# Shaping a minibinder against dihydroneopterin aldolase

The target is dihydroneopterin aldolase, an enzyme of pterin metabolism. Its binding site has two neighbouring parts: a largely hydrophobic helix with charged residues at one end, and a region of strands that offers both nonpolar side chains and backbone groups for hydrogen bonding.

Target sequence: MAEITDRDTALFESGIKLGALYHQFVGSPVNLSTAGSLEVAIRDSISLQPCVQSITVAIDREMVRGRINDLGYCELEGRMLGVEAVIRYGTAVVHVGMRYDAEMDYPMMSVQQIEQIGQIRQIEQDKHTEQTEQTEQIRQTEQIRQTEQIRQTEQTEVG

Starting binder, 74 residues long: GDDDDDERFRELIRELVEIAKRREREGKKVFPAPPPIPDDDRDAAAFILLGALMFYEEPSDEFEDVILRLLERQ

Computed backbone of the complex, before any changes:
């Protein structure tokens, strides 16, 4: 095992995005009237980040309803979240999710599909135009390694 | 590995979930668990976990031990 592939990096980026989503939004006040706005805010916030092709976010209204306190709201829990995301890095596209697993009684990440560019050029036309991505792939792989060190430092400072 | 290595990986995932549940009951931040992927895809679960770990806080010794075992390459 000598090389980190685009597949590996896409999976790593998937973890970053689901981890960031969880870290930033779990604990947020929510009720039935605000859940939709919170879904949009989470989707739009995570969509700004690199590698995110698409993301859907659903908050389980039954769980929210069952958790409302005397003040008329609850704190968002990971168990309430259903997330599906499509992450692309270089030649790889991964479809990942996060949702409550009743058997484990815990939110679990999942890998739903892993694709490679040689087979997925037609899929790219459905989402957005291919541009100069081959050149950026090499540069992004090197930048991800360097950004990993900087991100850890920045997250410590911001947090 | 053999079939015992696959079961060991799944058991580590279950162990990680139980630690996370205890942390949650203590009011600590927790994170979603990685998938229990088949042997030929164990690297996929490891890479997803590694990414998500950028955001975890104040790991216990028990939590770190399970994480290190999940990330080990056999």
């Amino acid at each position: 095992m000598a090389e980190i592939t685009d597949r590996d990096t896409a999976l790593f980026e998937s973890g970053i995005k689901l981890g960031a989503l969880y870290h930033q939004f779990v604990g947020s006040p929510v009720n039935l009237s605000t859940a939709g706005s919170l879904e949009v805010a989470i989707r739009d916030s995570i969509s700004l980040q690199p590698c995110v092709q698409s993301i859907t976010v659903a908050i389980d209204r039954e769980m929210v309803r069952g958790r409302i306190n005397d003040l008329g709201y609850c704190e968002l829990e990971g168990r309430m979240l259903g997330v599906e995301a499509v992450i692309r890095y270089g030649t790889a596209v991964v479809h990942v999710g996060m949702r409550y697993d009743a058997e484990m009684d815990y939110p679990m990440m999942s890998v739903q599909q892993i694709e490679q560019i040689g087979q997925i050029r037609q899929i790219e036309q459905d989402k957005h135009t291919e541009q100069t991505e081959q050149t950026e792939q090499i540069r992004q792989t090197e930048q991800i390694r360097q950004t990993e060190q900087i991100r850890q430092t920045e997250q410590t400072e911001v947090g | 590995g053999d079939d015992d290595d696959d079961e060991r990986f799944r058991e580590l995932i279950r162990e990680l979930v139980e630690i996370a549940k205890r942390r949650e009951r203590e009011g600590k931040k927790v994170f979603p668990a990685p998938p229990p992927i088949p042997d030929d895809d164990r690297d996929a679960a490891a890479f997803i976990l590694l990414g998500a770990l950028m955001f975890y806080e104040e790991p216990s010794d028990e939590f770190e031990d399970v994480i290190l075992r999940l990330l080990e390459r056999q």

The binder's first helix rests against the target's Met104, Tyr106 and Met108. A long loop then follows the target strand from Tyr106 to Val111, and the binder's second helix lies along the target helix from Asp8 to His23.

All structures and binding outcomes here come from computed predictions, not measurements. Each candidate is made from the running best and compared with it, beginning with the starting design. Mutations always refer to the binder.

## The second helix and the loop beside it

The first candidate, G51W, ranks lower. The binder's Gly51 only grazes the target's Phe12, Gly15 and Ile16, and tryptophan finds no stable contact in its place. The binder shifts, its Ala52 loses a backbone hydrogen bond to target Gly15, and its Ile48 leaves target Leu11 and Val111. The helices probably sit too close here for a large ring.

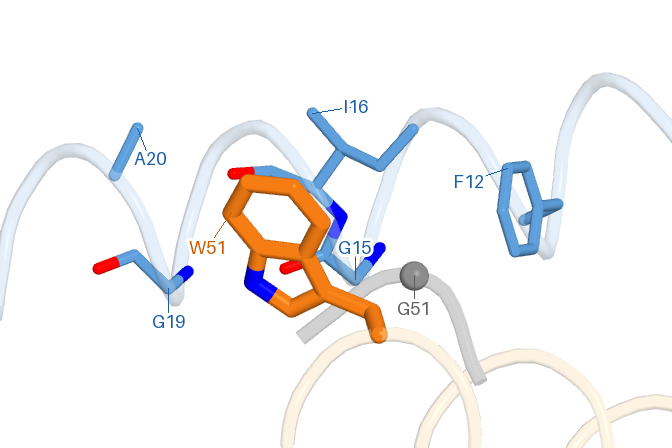
G51W near target Phe12, Gly15 and Ile16, with the old side chain in gray, the new one in orange and target residues in blue. The close-ups each come from a single predicted structure, whose polar contacts are dashed; a bond that most other predictions lack is treated as absent in the text.

With K29R/A33P/I48V/G51S, the modelled interaction gets weaker. Proline has no backbone NH to donate, and binder position 33 loses its hydrogen bonds to target Pro107 and Met109. The binder's Arg29 gives up the bond to target His23, and its shorter Val48 reaches only target Leu11. Binder Ser51 does gain a hydrogen bond to the backbone of target Phe12, but other backbone bonds disappear nearby. Any of the four mutations could contribute.

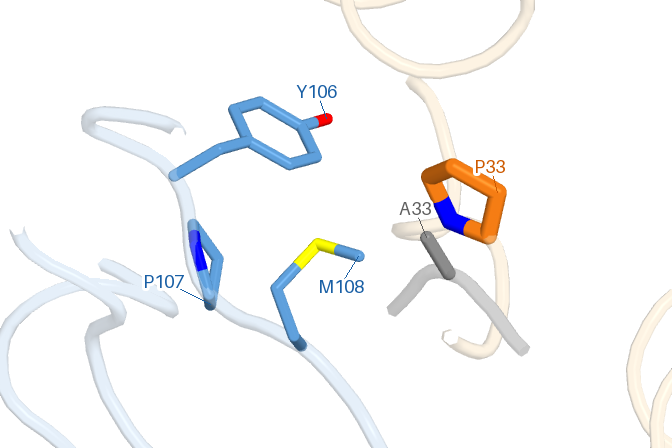
A33P beside target Tyr106, Pro107 and Met108.

K21Y/F31Y/G51S/F55V brings a large predicted loss. The binder can no longer be placed reliably, so only the old contacts offer clues. Its Lys21 bonded to the backbone of target Met104, and its Phe55 covered target Ile16, Gly19, Ala20 and His23. Valine would plausibly leave much of that patch bare, though its effect cannot be separated from the others.

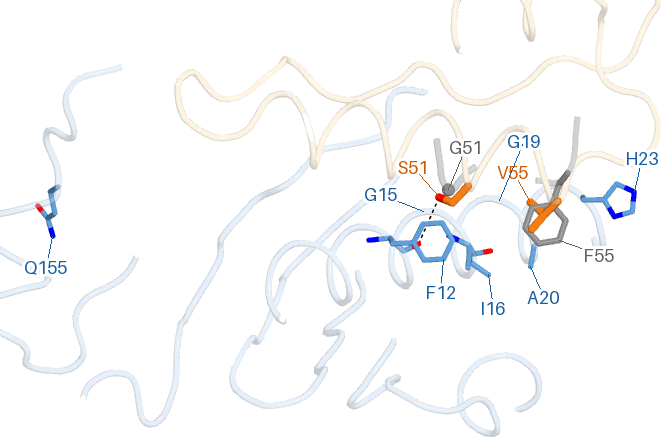
F55V and G51S with target Phe12, Gly15, Ile16, Gly19, Ala20 and His23.

R14K/E24F/I48Y/E57I ranks far lower, and its position on the target is uncertain. E24F removes the charge behind a salt bridge to target Arg79, while I48Y puts a bulky, polar-tipped ring where isoleucine fitted among target Leu11, Met109 and Val111. Crowding there is one possible cause.

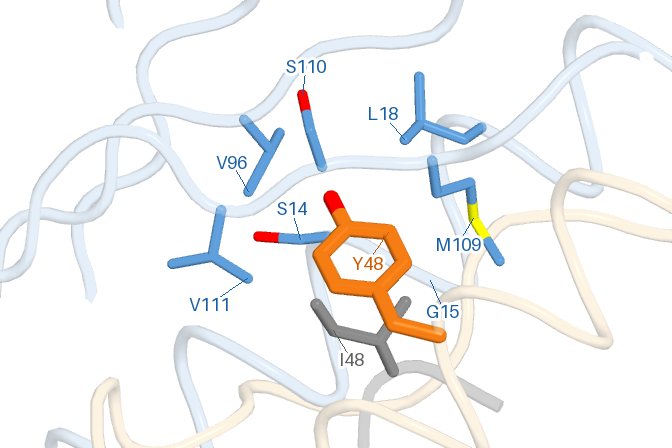
I48Y, overlaid on the earlier design's pose, near target Leu18, Val96, Met109 and Val111.

A33Y is predicted to be damaging. The binder's Ala33 nestles against target Tyr106 and Met108 while its backbone pairs with target Pro107 and Met109. Tyrosine keeps only the bond to Met109, suggesting that its rigid ring fits poorly where the loop meets the strand.

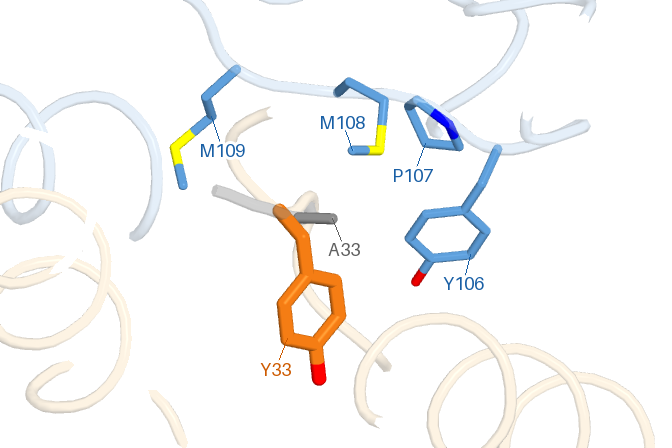
A33Y along the target strand from Tyr106 to Met109.

G51S on its own weakens the modelled interaction. Serine touches target Phe12 and Gly15, but the bond from binder Ala52 to target Gly15 goes, as does the contact between binder Phe47 and target Leu11. Tryptophan cost the same backbone bond, so even a small side chain seems to disturb the close approach that glycine allows.

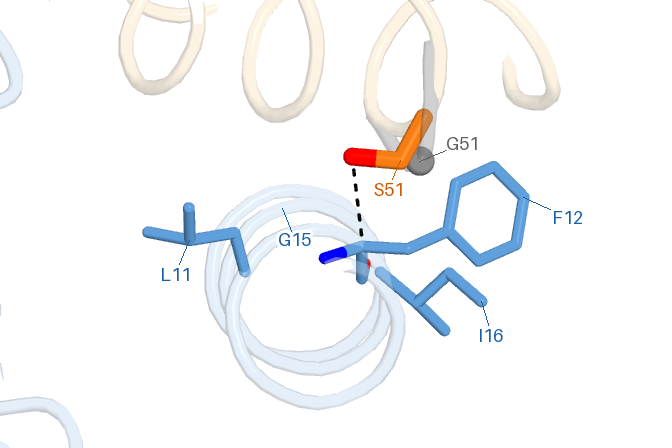
G51S facing target Leu11, Phe12, Gly15 and Ile16.

## Contacts across both binder helices

For E24W/M54N, the modelled interaction gets much weaker, and no dependable arrangement emerges. The binder's Glu24 had paired with target Arg79, and its Met54 had leaned on target Gln152. One mutation trades charge for bulk, and the other puts a short polar residue with little helix preference into a helix. Either could matter.

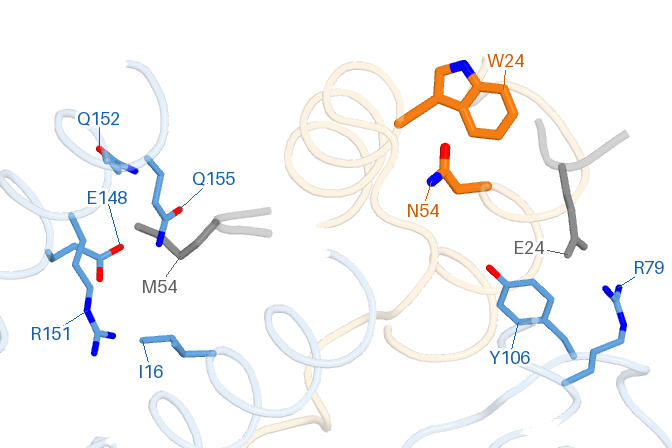
M54N and E24W, superimposed on the earlier design's pose, with target residues including Ile16, Arg79, Tyr106 and Gln152.

V17A/P32F/A52L/F55Y gives a predicted loss. The binder's Tyr55 covers the same helical patch as phenylalanine, and its Leu52 reaches target Gly15 and Met109. However, binder Ala17 loses most of valine's packing, and binder Phe32 gives up proline's seat against target Tyr22, Met98 and Met109, making a backbone bond to target Tyr106 instead. Next door, the binder's Ala33 loses its strand pairing, which points to a disturbed loop.

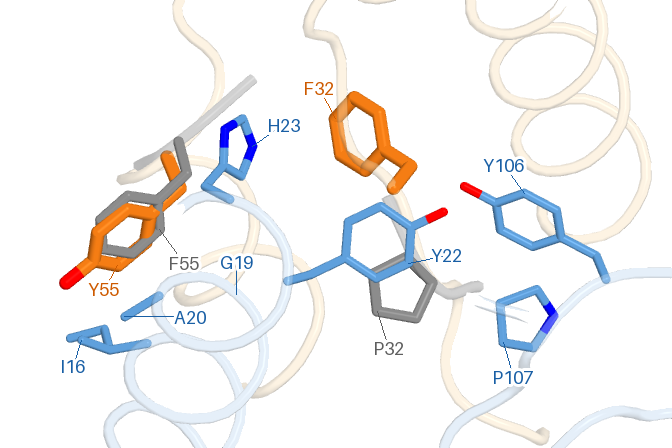
F55Y and P32F with target Ile16, Gly19, Tyr22, His23 and Tyr106.

K21G/A52S ranks lower. The binder's Ser52 keeps the backbone bond to target Gly15 and adds packing there and on target Met109. Its Gly21, though, retains none of lysine's contacts with target Met104, Asp105 and Tyr106. Since glycine also tends to loosen helices, K21G is the likelier cause, although it is not tested alone.

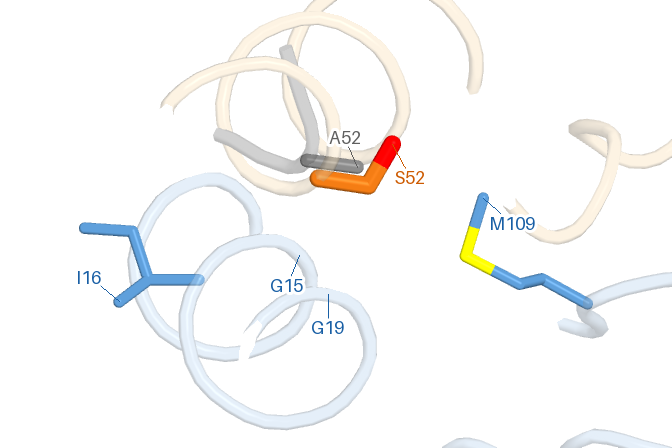
A52S beside target Gly15, Ile16, Gly19 and Met109.

## The loop along the target strand

P35Y is predicted to be tolerated, ranking about the same. Replacing proline frees a backbone NH, and the binder's Tyr35 now pairs with the backbone of target Met109, as well as bonding to target Asp101. Meanwhile binder Ile48 trades target Leu11 and Val111 for Ser14, which may cancel the benefit. The starting design remains the running best.

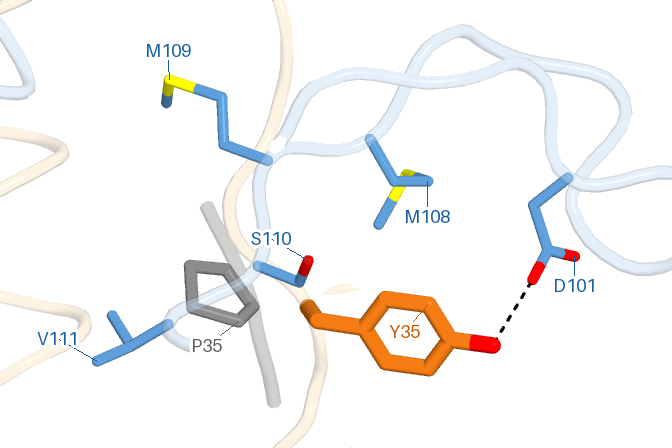
P35Y with target Asp101 and the strand from Met108 to Val111.

With P35A, the modelled interaction gets stronger. Alanine makes the same new backbone bond to target Met109 and stays against target Ser110, while binder Ala52 gains contact with Met109 too. Binder Val17 slips off target Met104, but binder Ile48 keeps its contacts. A small residue seems to extend the strand pairing without the rearrangement that tyrosine brings. P35A is carried forward.

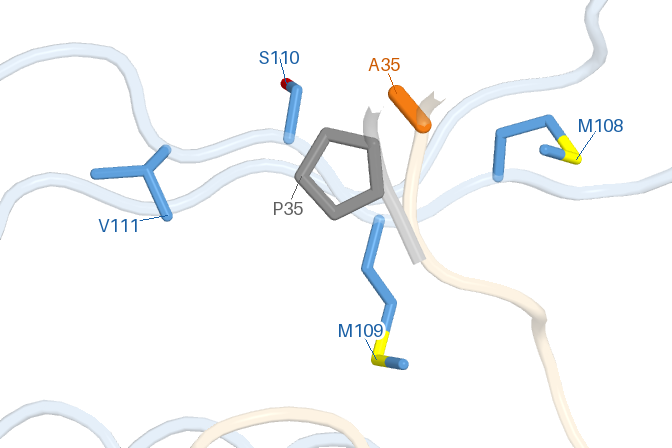
P35A beside target Met108, Met109, Ser110 and Val111.

V30T/A33L is predicted to be advantageous. Threonine is shaped like valine but carries a hydroxyl, and binder position 30 goes from packing against target Tyr22 to hydrogen bonding with it. Unlike proline or tyrosine, leucine at binder position 33 preserves all the strand pairing and the packing on target Tyr106 and Met108, while offering more nonpolar surface than alanine. Either mutation may be responsible, and both join the running best.

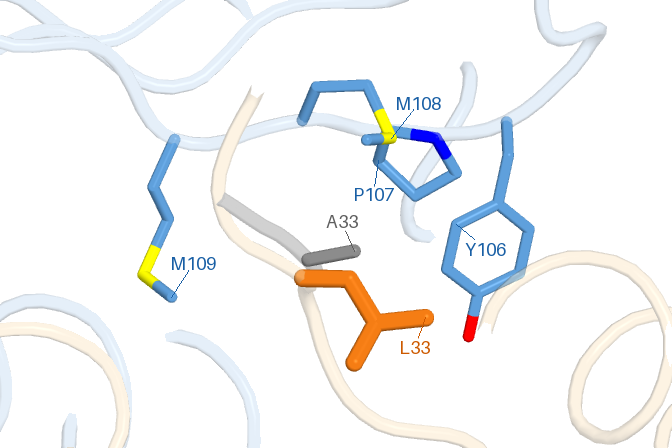
A33L against target Tyr106, Pro107, Met108 and Met109.

## The hydrophobic pocket and its surroundings

E24K/A35G/D43H/I48R is predicted to be severely damaging, leaving no trustworthy placement. In the running best, the binder's Glu24 and Asp43 form salt bridges with target Arg79 and Arg7, and this candidate removes both acids. It also puts a charged arginine at the pocket formed by target Leu11, Met109 and Val111, and a flexible glycine in the loop. Each is a plausible liability.

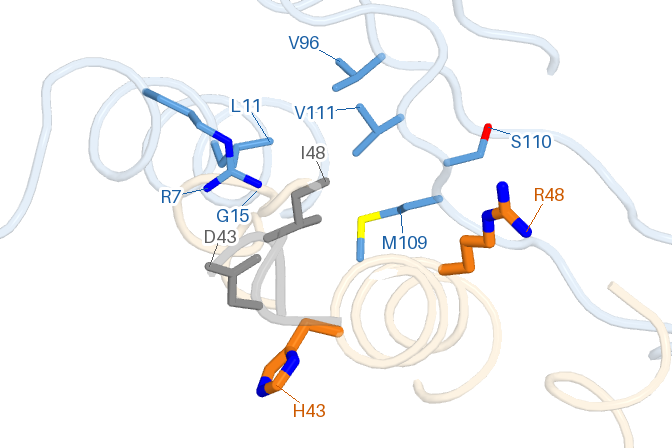
I48R and D43H, laid over the earlier design's pose, with target Arg7, Leu11, Val96, Met109 and Val111.

I37T leaves the ranking essentially unchanged. The binder's Ile37 touched target Val111 in the starting design, but it has no lasting contact in the running best, and neither does threonine. That probably explains the indifference, and the candidate is not kept.

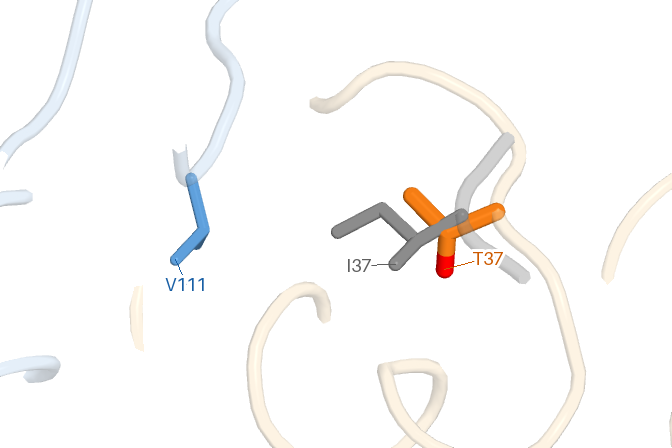
I37T near target Val111.

F31M/I37T/F47L/I48M delivers a predicted gain. The binder's Met48 keeps isoleucine's contacts with target Leu11, Met109 and Val111 and also reaches Val96, as a longer, flexible side chain can. Binder Met31 retains the backbone bond to target Tyr106, and binder Thr37 remains unengaged. The binder's Leu47 stays on target Asp8 and Leu11 but no longer reaches Ile4. Better pocket filling is an attractive explanation, though I48M is never isolated. All four mutations are carried forward.

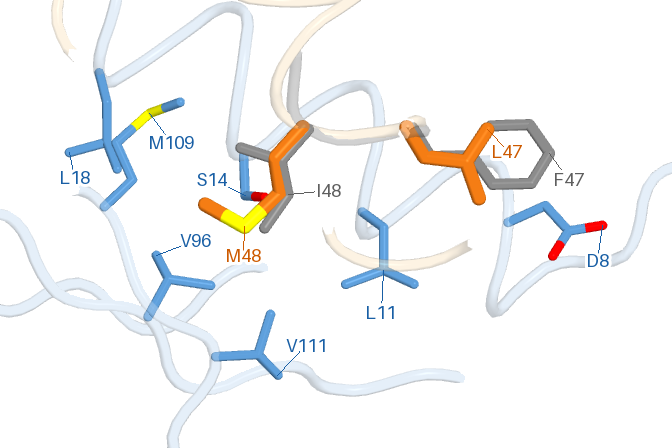
I48M and F47L among target Asp8, Leu11, Val96, Met109 and Val111.

## From the rim to the centre of the site

F55P ranks lower. The binder's Phe55 spans target Ile16, Gly19, Ala20 and His23, whereas proline touches only Gly19 and Ala20. Hydrogen bonds from binder Lys29 and Glu57 to target His23 also vanish, despite some new loop packing. Reduced coverage and proline's tendency to distort helices could both contribute.

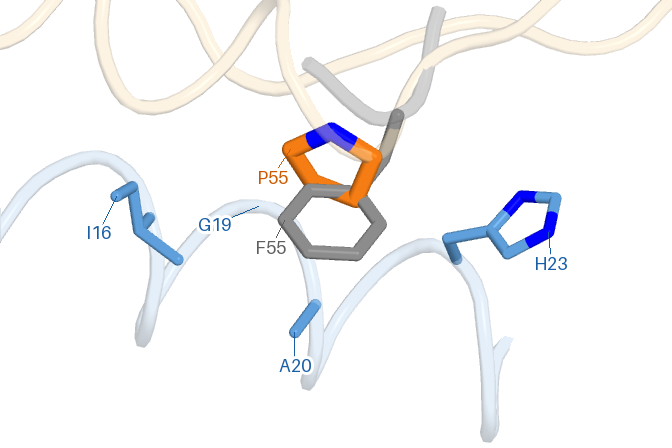
F55P facing target Ile16, Gly19, Ala20 and His23.

E24N produces neither a clear predicted gain nor a loss, and is not adopted. The binder's Glu24 pairs with target Arg79 but also lies near the like-charged target Glu77. Asparagine engages neither, so attraction and repulsion may be leaving together. This suggests that losing the salt bridge does not by itself explain the large predicted losses in earlier candidates mutated here.

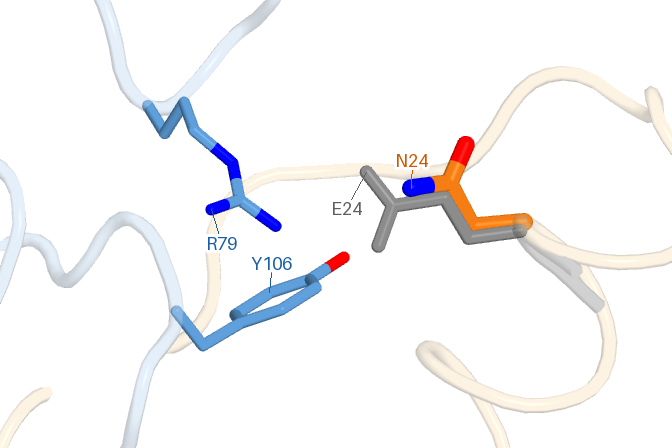
E24N near target Arg79 and Tyr106.

D43E is predicted to be tolerated, and the running best stays as it is. The longer acid loses the salt bridge to target Arg7 while remaining close to the negative target Asp8. Those contacts look less favorable and do not explain the level result.

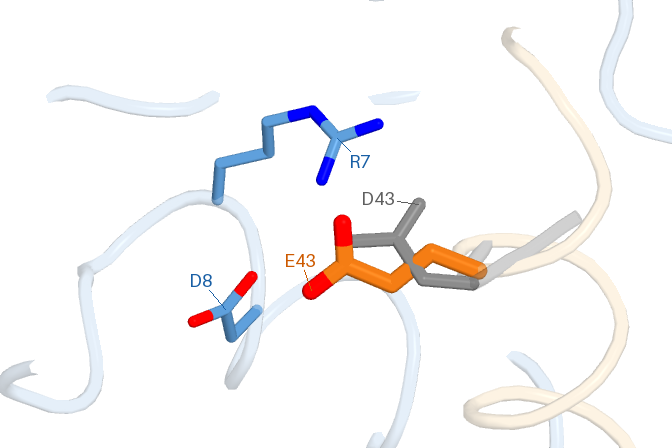
D43E beside target Arg7 and Asp8.

With M31F/L33A/A35P/M48V, the modelled interaction becomes far weaker, and the binder has no reliable position. Three mutations restore starting residues in the loop, including the proline that cannot donate a backbone bond to target Met109. Valine is also probably too short for the pocket that methionine filled. Loosening loop and pocket together may account for the size of the drop.

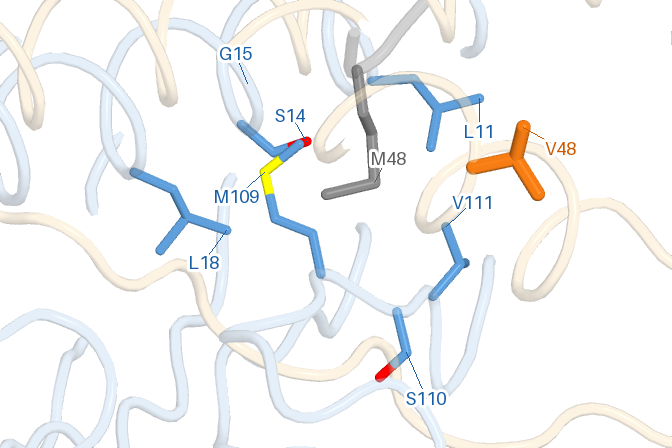
M48V, placed on the earlier design's pose, near target Leu11, Leu18, Met109 and Val111.

## What the target wants from a binder

The best design overall carries V30T/F31M/A33L/P35A/I37T/F47L/I48M. It ranks far higher than the start, and its interface is predicted with confidence.

Final sequence: GDDDDDERFRELIRELVEIAKRREREGKKTMPLPAPTPDDDRDAAALMLLGALMFYEEPSDEFEDVILRLLERQ

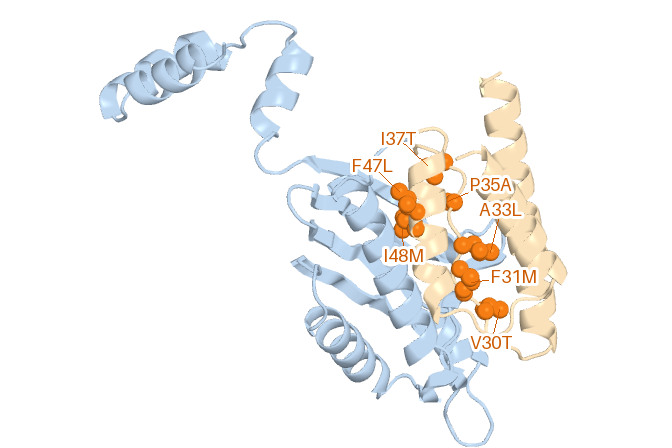
The whole final complex, with the target in pale blue, the binder in pale orange and side chains that differ from the start as orange spheres.

The predictions favor a binder loop that pairs its backbone with the target strand at Tyr106, Pro107 and Met109, using binder positions 31, 33 and 35. Leucine or alanine suits position 33, and alanine does best at 35. Alongside them, the binder's Pro32 provides nonpolar packing and its Thr30 a hydrogen bond, both involving target Tyr22.

On the binder's second helix, they favor a flexible hydrophobic residue such as methionine at 48, glycine at 51 where the helices meet, and a broad aromatic ring at 55. On its first helix, Val17 and Lys21 appear worth keeping against target Tyr106, although that evidence, like the evidence for position 48, comes from combined mutations. Binder positions 24, 37 and 43 each accept a modest substitution.

The predictions disfavor proline or tyrosine at binder position 33, proline at 35 or 55, and adding a side chain at 51. More tentatively, they argue against a short, charged or bulky aromatic residue at 48.